Scientist: The site on this TIGR03067 domain-containing protein, from a Planctomycetaceae bacterium, is mostly strands, with greasy side chains lying among charged and polar ones. How can a helical minibinder cover the first kind while accommodating the second?

The target is: MRVLTTAVVAGLLLAGSAFGEDAETAIKPKKIQGTWERRIEKENLKVVVVKIITPTHLAVFHQTDSNGHHTLQGHGGTYELKGNIFTEKYEFSSNENLIGKDSVSQLKLVGDELHQTWIDNGRPRATEVWTRVKSPKRD

The 78-residue starting binder is: DDDDESNDDVISYIKDLMKGGDSSDEIIDKVQEFMEDNKDTLTPTQMQILTQFLVFLLLYPDDEDGDIEAFLFFISVR

Predicted starting complex, target first:
């Protein structure tokens, strides 16, 4: 009895996977590849964050200037993109506690912007907005 | 273990700041002053946590849920 009930729930979960995660808002992997940035400044505090997505890996670097003190932090690893659900596996990090862990987010492309909403225990958290960095033109 | 205790001190400091009702701008100023005043005694990891808190305050200014749990989640993905 419990096994049959579990199988029915698993079947519903597979049908639930078709809720439009893949069908209505799917993102082609090539569309998220490239370099993305966030830049925020106020008096004596400047933050530049760069996200680089390749076909297989991503890397994120945080450069902070606080009263002239420069700090560089970063992380990276492999990723999966299923529909619009982005799962990152941390393989490199200045925060050693991340290595070996996963994070889940939902992505949305809006023009030259990548909107990333972190998913925590099935609930959306804050949304981060990234701007695509274009290659500089050559002289 | 000693590193864990000193990091807990910084987390407690951050938690107390977030309880105090100050705006994000006021907290940023306090944290920057604290880091300058204590630069000779703060460890690199403590400075890193404080730096991440400054970034958090810039990225997520004054929302209703600016509590310690939001900050801990912020650093859990970075």
């Amino acid at each position: 009895m419990r096994v049959l009930t579990t199988a029915v729930v698993a079947g519903l979960l597979l049908a639930g996977s078709a809720f439009g995660e893949d069908a209505e808002t799917a993102i082609k992997p090539k569309k998220i590849q490239g370099t993305w940035e966030r830049r925020i400044e106020k008096e004596n505090l400047k933050v530049v964050v760069v996200k680089i997505i390749t076909p297989t890996h991503l890397a994120v670097f945080h450069q902070t200037d606080s009263n002239g003190h420069h700090t560089l932090q970063g992380h990276g690893g492999t990723y999966e993109l299923k529909g619009n659900i982005f799962t990152e596996k941390y393989e490199f990090s200045s925060n050693e506690n991340l290595i070996g862990k996963d994070s889940v987010s939902q992505l949305k492309l809006v023009g030259d912007e990548l909107h990333q909403t972190w998913i925590d225990n099935g609930r959306p958290r804050a949304t981060e907005v990234w701007t695509r960095v274009k290659s500089p033109k050559r002289d | 273990d000693d590193d864990d205790e000193s990091n807990d001190d910084v987390i407690s400091y951050i938690k107390d700041l977030m309880k105090g009702g100050d705006s994000s701008d006021e907290i940023i100023d306090k944290v920057q002053e604290f880091m300058e005043d204590n630069k000779d005694t703060l460890t690199p990891t403590q400075m890193q946590i404080l730096t991440q808190f400054l970034v958090f305050l810039l990225l997520y200014p004054d929302d209703e849920d600016g509590d310690i749990e939001a900050f801990l989640f912020f650093i859990s993905v970075r």

Colleague: We can take it change by change, comparing each variant with the working design, the best so far. All structures and binding effects here are computed, with none measured.

Scientist: What happens with Asp25→Val, Val55→Thr, Glu69→Asp and Arg78→Asp in the binder?

Colleague: Computed binding goes down sharply. Position 25 loses its salt bridge to target Lys42 and position 69 its faint touch on target Arg125, although Thr55 adds a hydrogen bond to target Thr64. At the binder's tip, Asp78 puts negative charge beside target Glu128, formerly Arg78's partner. Repulsion is plausible, but no change is isolated.

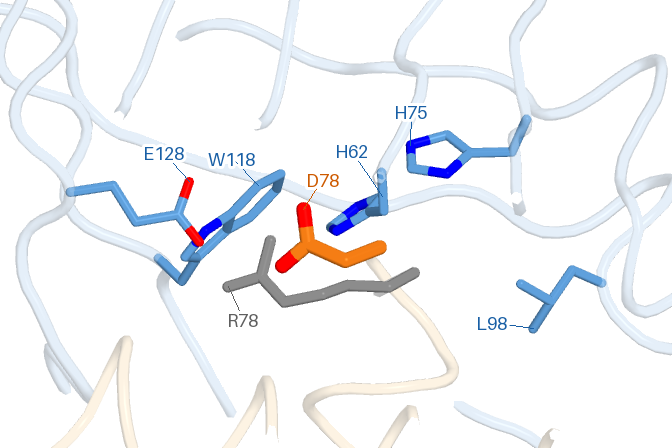
Arg78→Asp near target His62, His75 and Glu128, with the old side chain gray, the new one orange and target residues blue. Here and below, any dashes link polar atoms that lie close in one sampled model; a bond that most other predictions lack is treated as absent in the text.

Scientist: And Val77→Arg alone, in helix 4?

Colleague: Predicted binding is weaker. Arg77 still lies against target Trp118, adds target Ser103 and switches its backbone hydrogen bond from target Tyr90 to His75. Its charge finds no salt bridge here, which may be the cost.

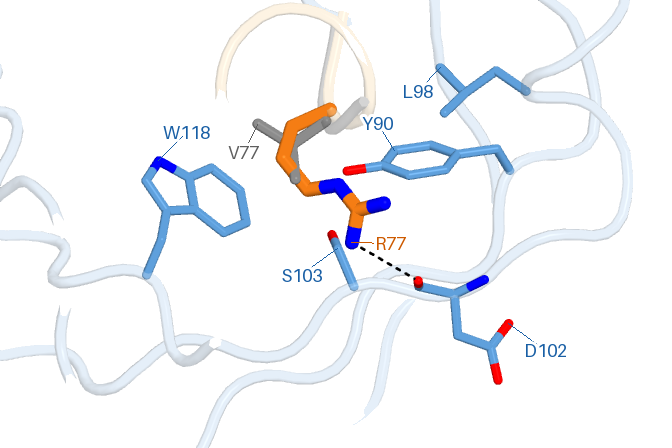
Val77→Arg near target Tyr90, Ser103 and Trp118.

Scientist: How about Asp25→Glu, Leu58→Phe, Leu59→Arg and Phe73→Tyr?

Colleague: That is a far poorer predicted binder, with no reliable placement on the target. Originally, helix 3's Leu58 and Leu59 cover a patch around target Ile40, while Phe73 rests on target Trp118. Added bulk or charge could disrupt these fits, but I can't say which.

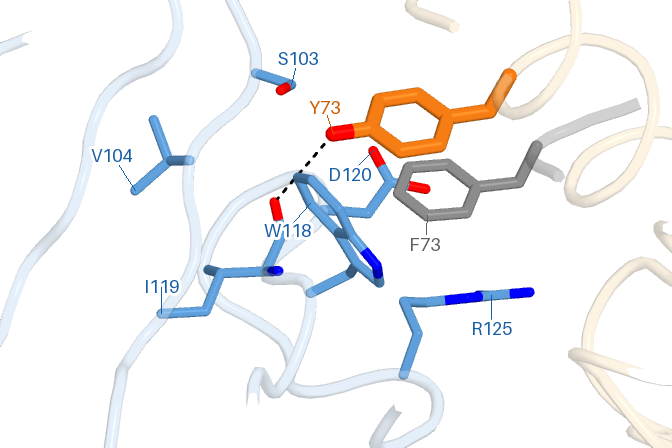
Phe73→Tyr near target Trp118, Asp120 and Arg125.

Scientist: What does Leu54→Ala do in helix 3?

Colleague: It underperforms in silico. Leucine packs against target Leu45, which alanine hardly reaches. Binder Ile28 also loses Leu45, and binder Leu58 loses target Val47, so Leu54 probably supports a whole hydrophobic cluster.

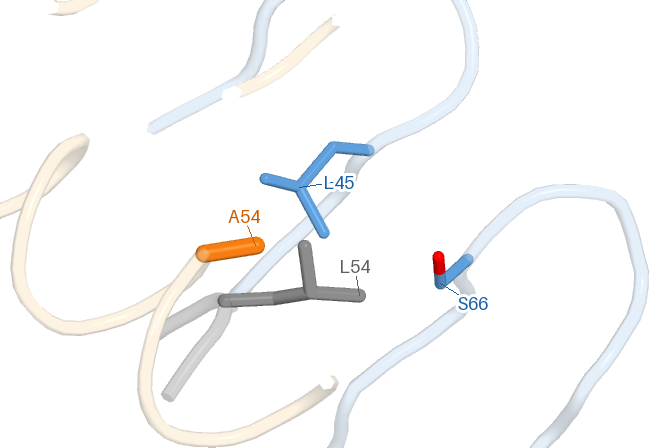
Leu54→Ala near target Leu45 and Ser66.

Scientist: Suppose we combine Gln32→Ser, Leu58→Val, Leu59→Phe and Phe73→Gln.

Colleague: Computed binding goes down. Phe59 adds contacts with target Val47 and Val49, but Ser32 loses the hydrogen bond to target Asn44's backbone, Val58 misses target Lys42, and Gln73 leaves target Trp118. Any of these losses could contribute.

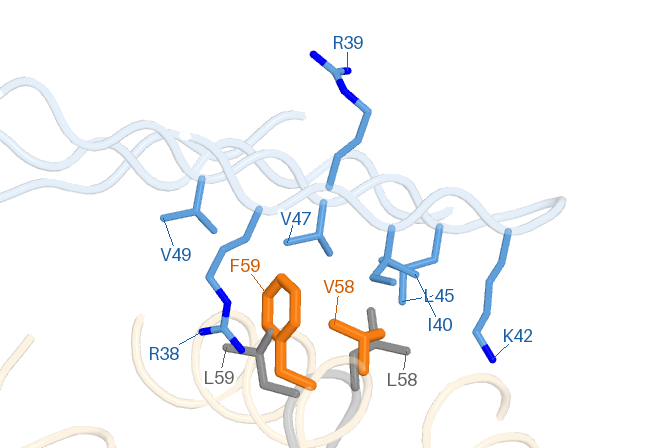
Leu58→Val and Leu59→Phe near target Ile40, Lys42, Val47 and Val49.

Scientist: What about Glu26→Lys, Val55→Ala, Val77→Arg and Arg78→Gln?

Colleague: This variant outperforms in silico and becomes the working design, with all four changes kept. Arg77 now forms the salt bridge to target Glu128 while staying on Trp118. Gln78 hydrogen-bonds to target His62, removing a positive charge near target Arg38. Ala55 still touches target Val47, binder Leu59 shifts from target Ile40 onto Val47 and Val49, and Lys26 has no lasting contact. Since Arg77 alone lowers predicted binding, context matters: perhaps it needs Arg78 to vacate Glu128.

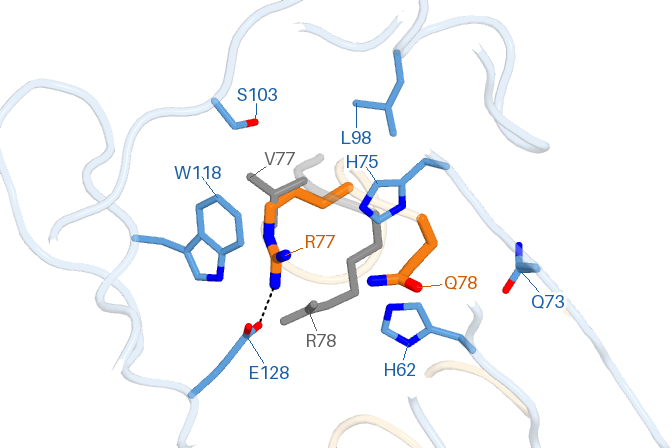
Arg78→Gln and Val77→Arg near target His62, Trp118 and Glu128.

Scientist: And Gly66→Leu, in a binder loop?

Colleague: Predicted binding is about the same, so glycine stays. The binder's placement shifts, but neither residue makes lasting contact with the target.

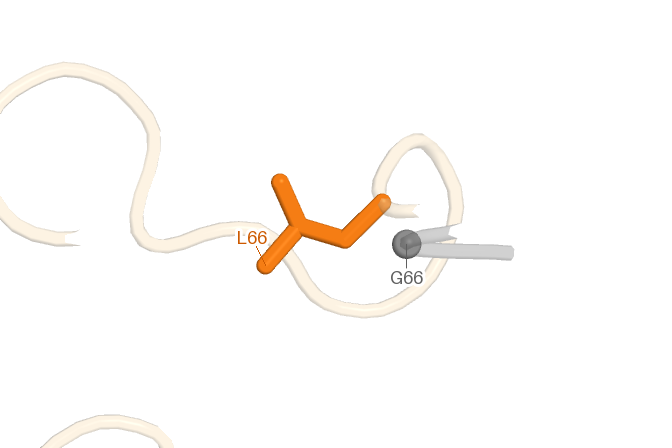
Gly66→Leu, with no target residue near enough to draw.

Scientist: What comes of Asp25→Phe in helix 2?

Colleague: Computed binding holds level, and aspartate remains. The salt bridge to target Lys42 gives way to packing against it. Lysine has a hydrocarbon stem as well as a charged tip, so either partner may serve.

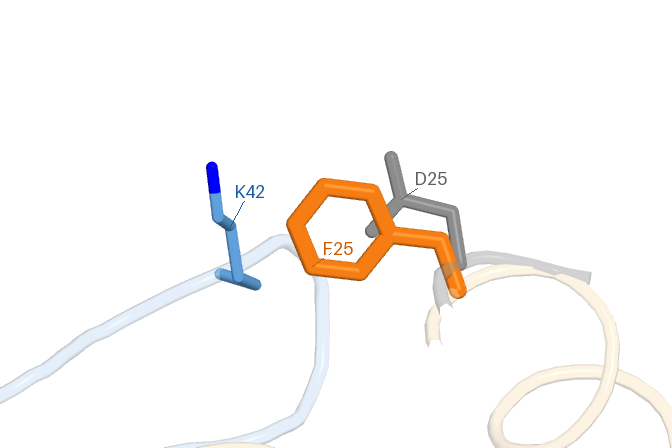
Asp25→Phe beside target Lys42.

Scientist: And Gln32→Leu, further along that helix?

Colleague: It is a poorer predicted binder. Glutamine hydrogen-bonds to target Ser66 and the backbone of Asn44, whereas leucine only leans on Ser66. This polar edge seems to need hydrogen-bonding partners.

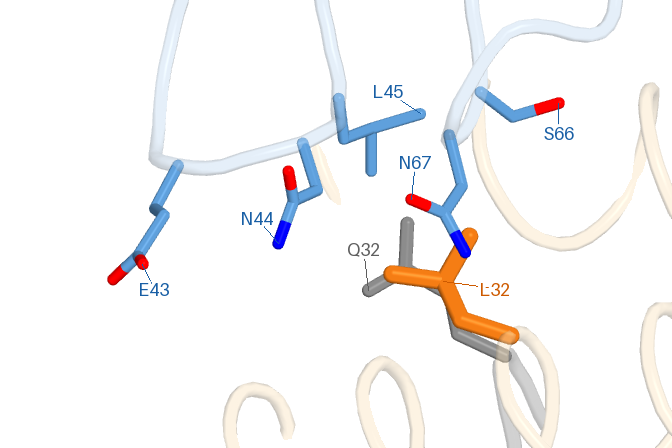
Gln32→Leu near target Asn44 and Ser66.

Scientist: How does Leu59→Arg fare alone?

Colleague: Predicted binding is much weaker. Arginine gains a salt bridge to target Glu128 and a hydrogen bond to His62, but leaves Val47 and Val49 and brings its charge close to Arg38. The binder shifts too. Lost hydrophobic cover and repulsion probably outweigh the new bonds.

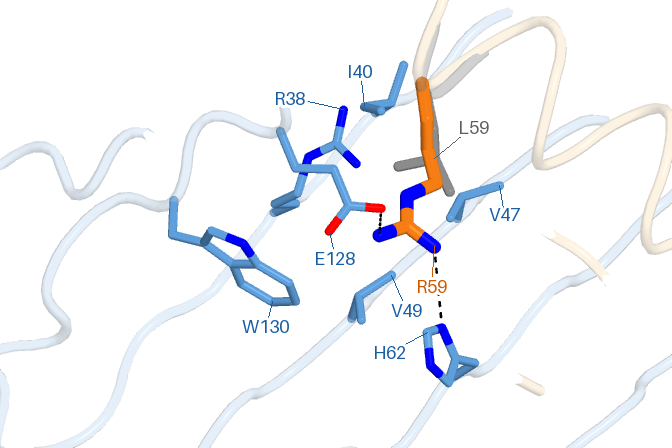
Leu59→Arg near target Arg38, Val47, Val49 and Glu128.

Scientist: Take Gln52→Ser, Leu58→Phe, Arg77→Leu and Gln78→Arg together.

Colleague: Computed binding goes down steeply, and no dependable complex emerges. The changes remove side chains that bond to target Gln73, Glu128 and His62. Both variants with Phe58 lack a trustworthy placement, hinting that its ring fits badly, though it never appears alone.

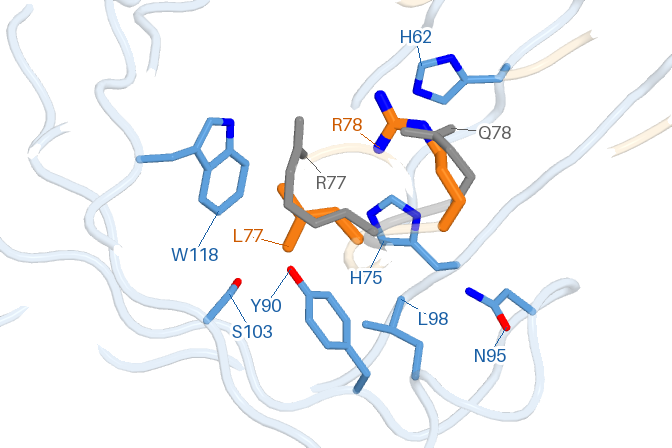
Gln78→Arg and Arg77→Leu near target His62, His75 and Trp118.

Scientist: What about Met47→Gln, early in helix 3?

Colleague: Predicted binding hardly moves, and methionine stays. It packs against target His69, which glutamine only brushes, so that contact appears to matter little.

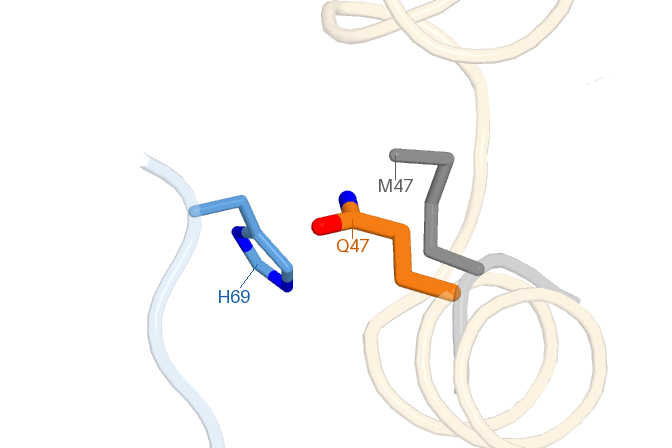
Met47→Gln beside target His69.

Scientist: And next door, Gln48→Leu?

Colleague: Predicted binding is stronger, and Leu48 joins the working design. Both residues pack against target Gln73, so the contacts don't explain the gain. Leucine may simply be cheaper to bury, having no amide to strip of water.

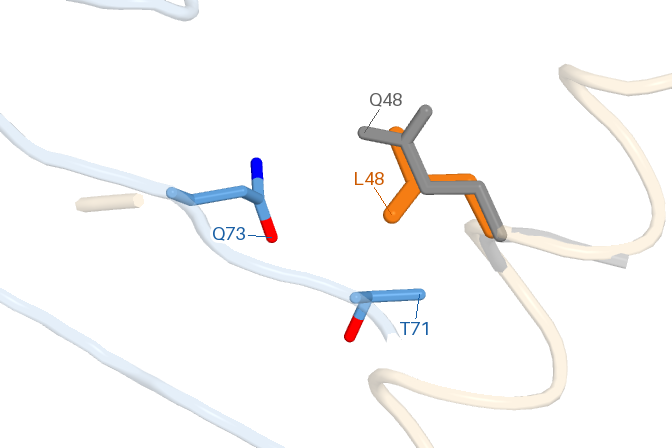
Gln48→Leu near target Thr71 and Gln73.

Scientist: What does Glu69→Asp do by itself in helix 4?

Colleague: Computed binding is essentially unchanged, so glutamate is kept. A backbone hydrogen bond with target Arg125 fades to a light touch, apparently at little cost.

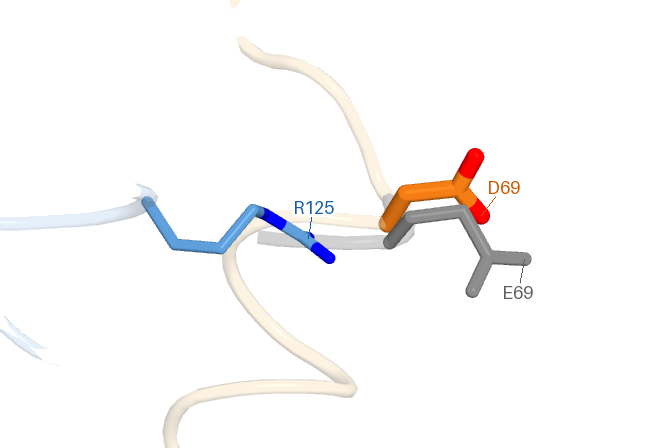
Glu69→Asp beside target Arg125.

Scientist: And that change with Asp25→Asn, Ile28→Val and Leu58→His?

Colleague: The combination underperforms badly in silico. Asn25 only grazes target Lys42, binder residues 28 and 54 lose target Leu45, and the more polar His58 misses target Val47. Asp69 is neutral alone, so I suspect the eroded hydrophobic cluster.

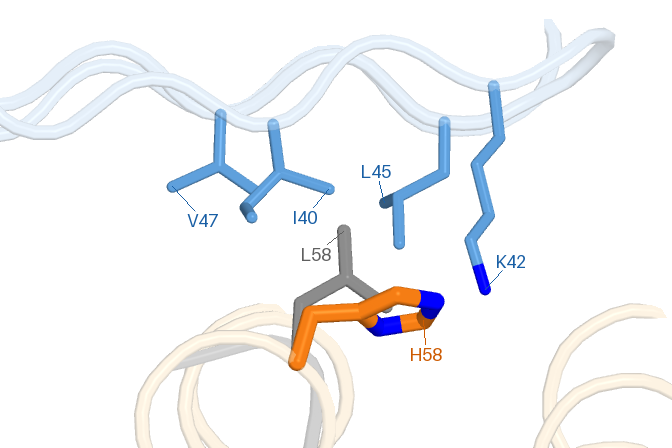
Leu58→His near target Ile40, Lys42, Leu45 and Val47.

Scientist: How about Met47→Tyr, Leu58→Met, Phe73→Glu and Arg77→Ile?

Colleague: That makes a poorer predicted binder. Tyr47 and Met58 preserve the old contacts, and Glu73 gains a salt bridge to target Arg125. However, positions 73 and 77 both leave target Trp118, and Ile77 cannot pair with target Glu128. Those losses may be responsible, though neither change is isolated.

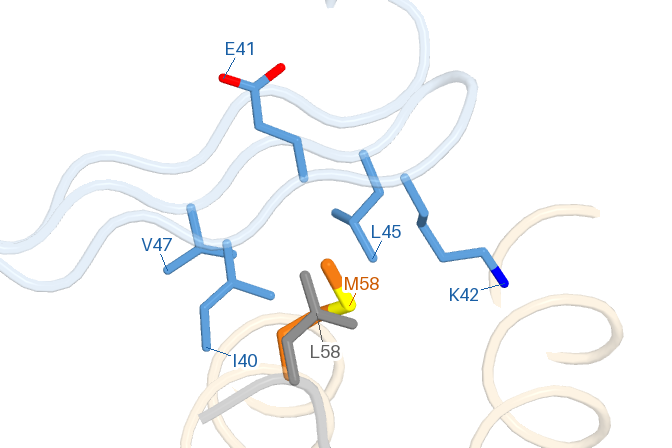
Leu58→Met near target Ile40, Glu41, Lys42, Leu45 and Val47.

Scientist: And Met35→Arg in helix 2?

Colleague: Computed binding goes down. Methionine only skims target His69, while arginine packs against it and hydrogen-bonds to target Ser66. Binder Gln32 loses its own bond to Ser66, so the newcomer may be displacing a more useful partner.

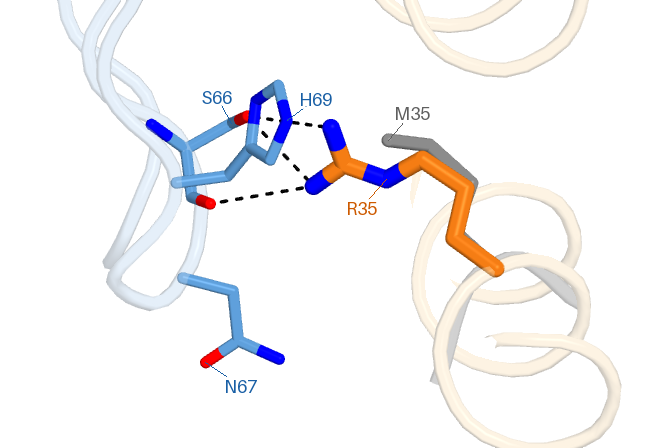
Met35→Arg near target Ser66, Asn67 and His69.

Scientist: Which design comes out best overall?

Colleague: The one carrying Glu26→Lys, Gln48→Leu, Val55→Ala, Val77→Arg and Arg78→Gln. It is a far better predicted binder than the start, with a confidently modelled interface.

Its sequence is: DDDDESNDDVISYIKDLMKGGDSSDKIIDKVQEFMEDNKDTLTPTQMLILTQFLAFLLLYPDDEDGDIEAFLFFISRQ

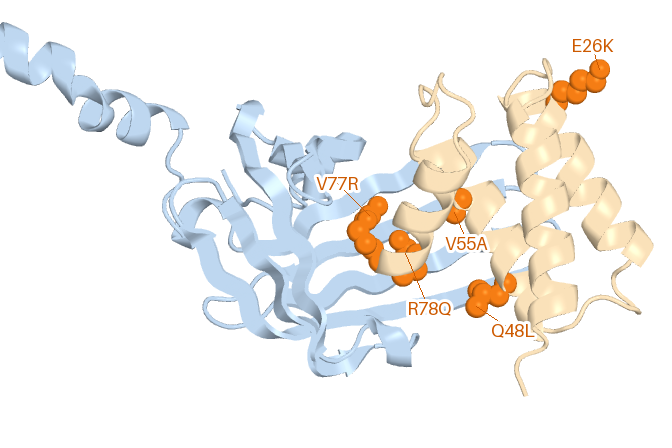
The final complex, with the target pale blue, the binder pale orange and side chains differing from the start as orange spheres.

Scientist: So what does this target want from a binder?

Colleague: The predictions favor an aliphatic core: binder Ile28, Leu54, Leu58 and Leu59 over target Ile40, Leu45, Val47 and Val49, plus Leu48 against target Gln73. Single changes support leucine at 48, 54 and 59, while the case for Ile28, Leu58 and an aromatic Phe73 on target Trp118 rests on combinations.

At the edges, they favor binder Gln32 bonding to target Asn44 and Ser66 and, as part of a combination, Arg77 on target Glu128 with neutral Gln78 on target His62. Binder positions 25, 47, 66 and 69 tolerate the single changes tried. The models argue against shrinking Leu54, making position 32 greasy, and placing arginine at 35, at 59, or at both 77 and 78. Here a new polar bond often seems to cost more than it earns when it displaces an existing contact.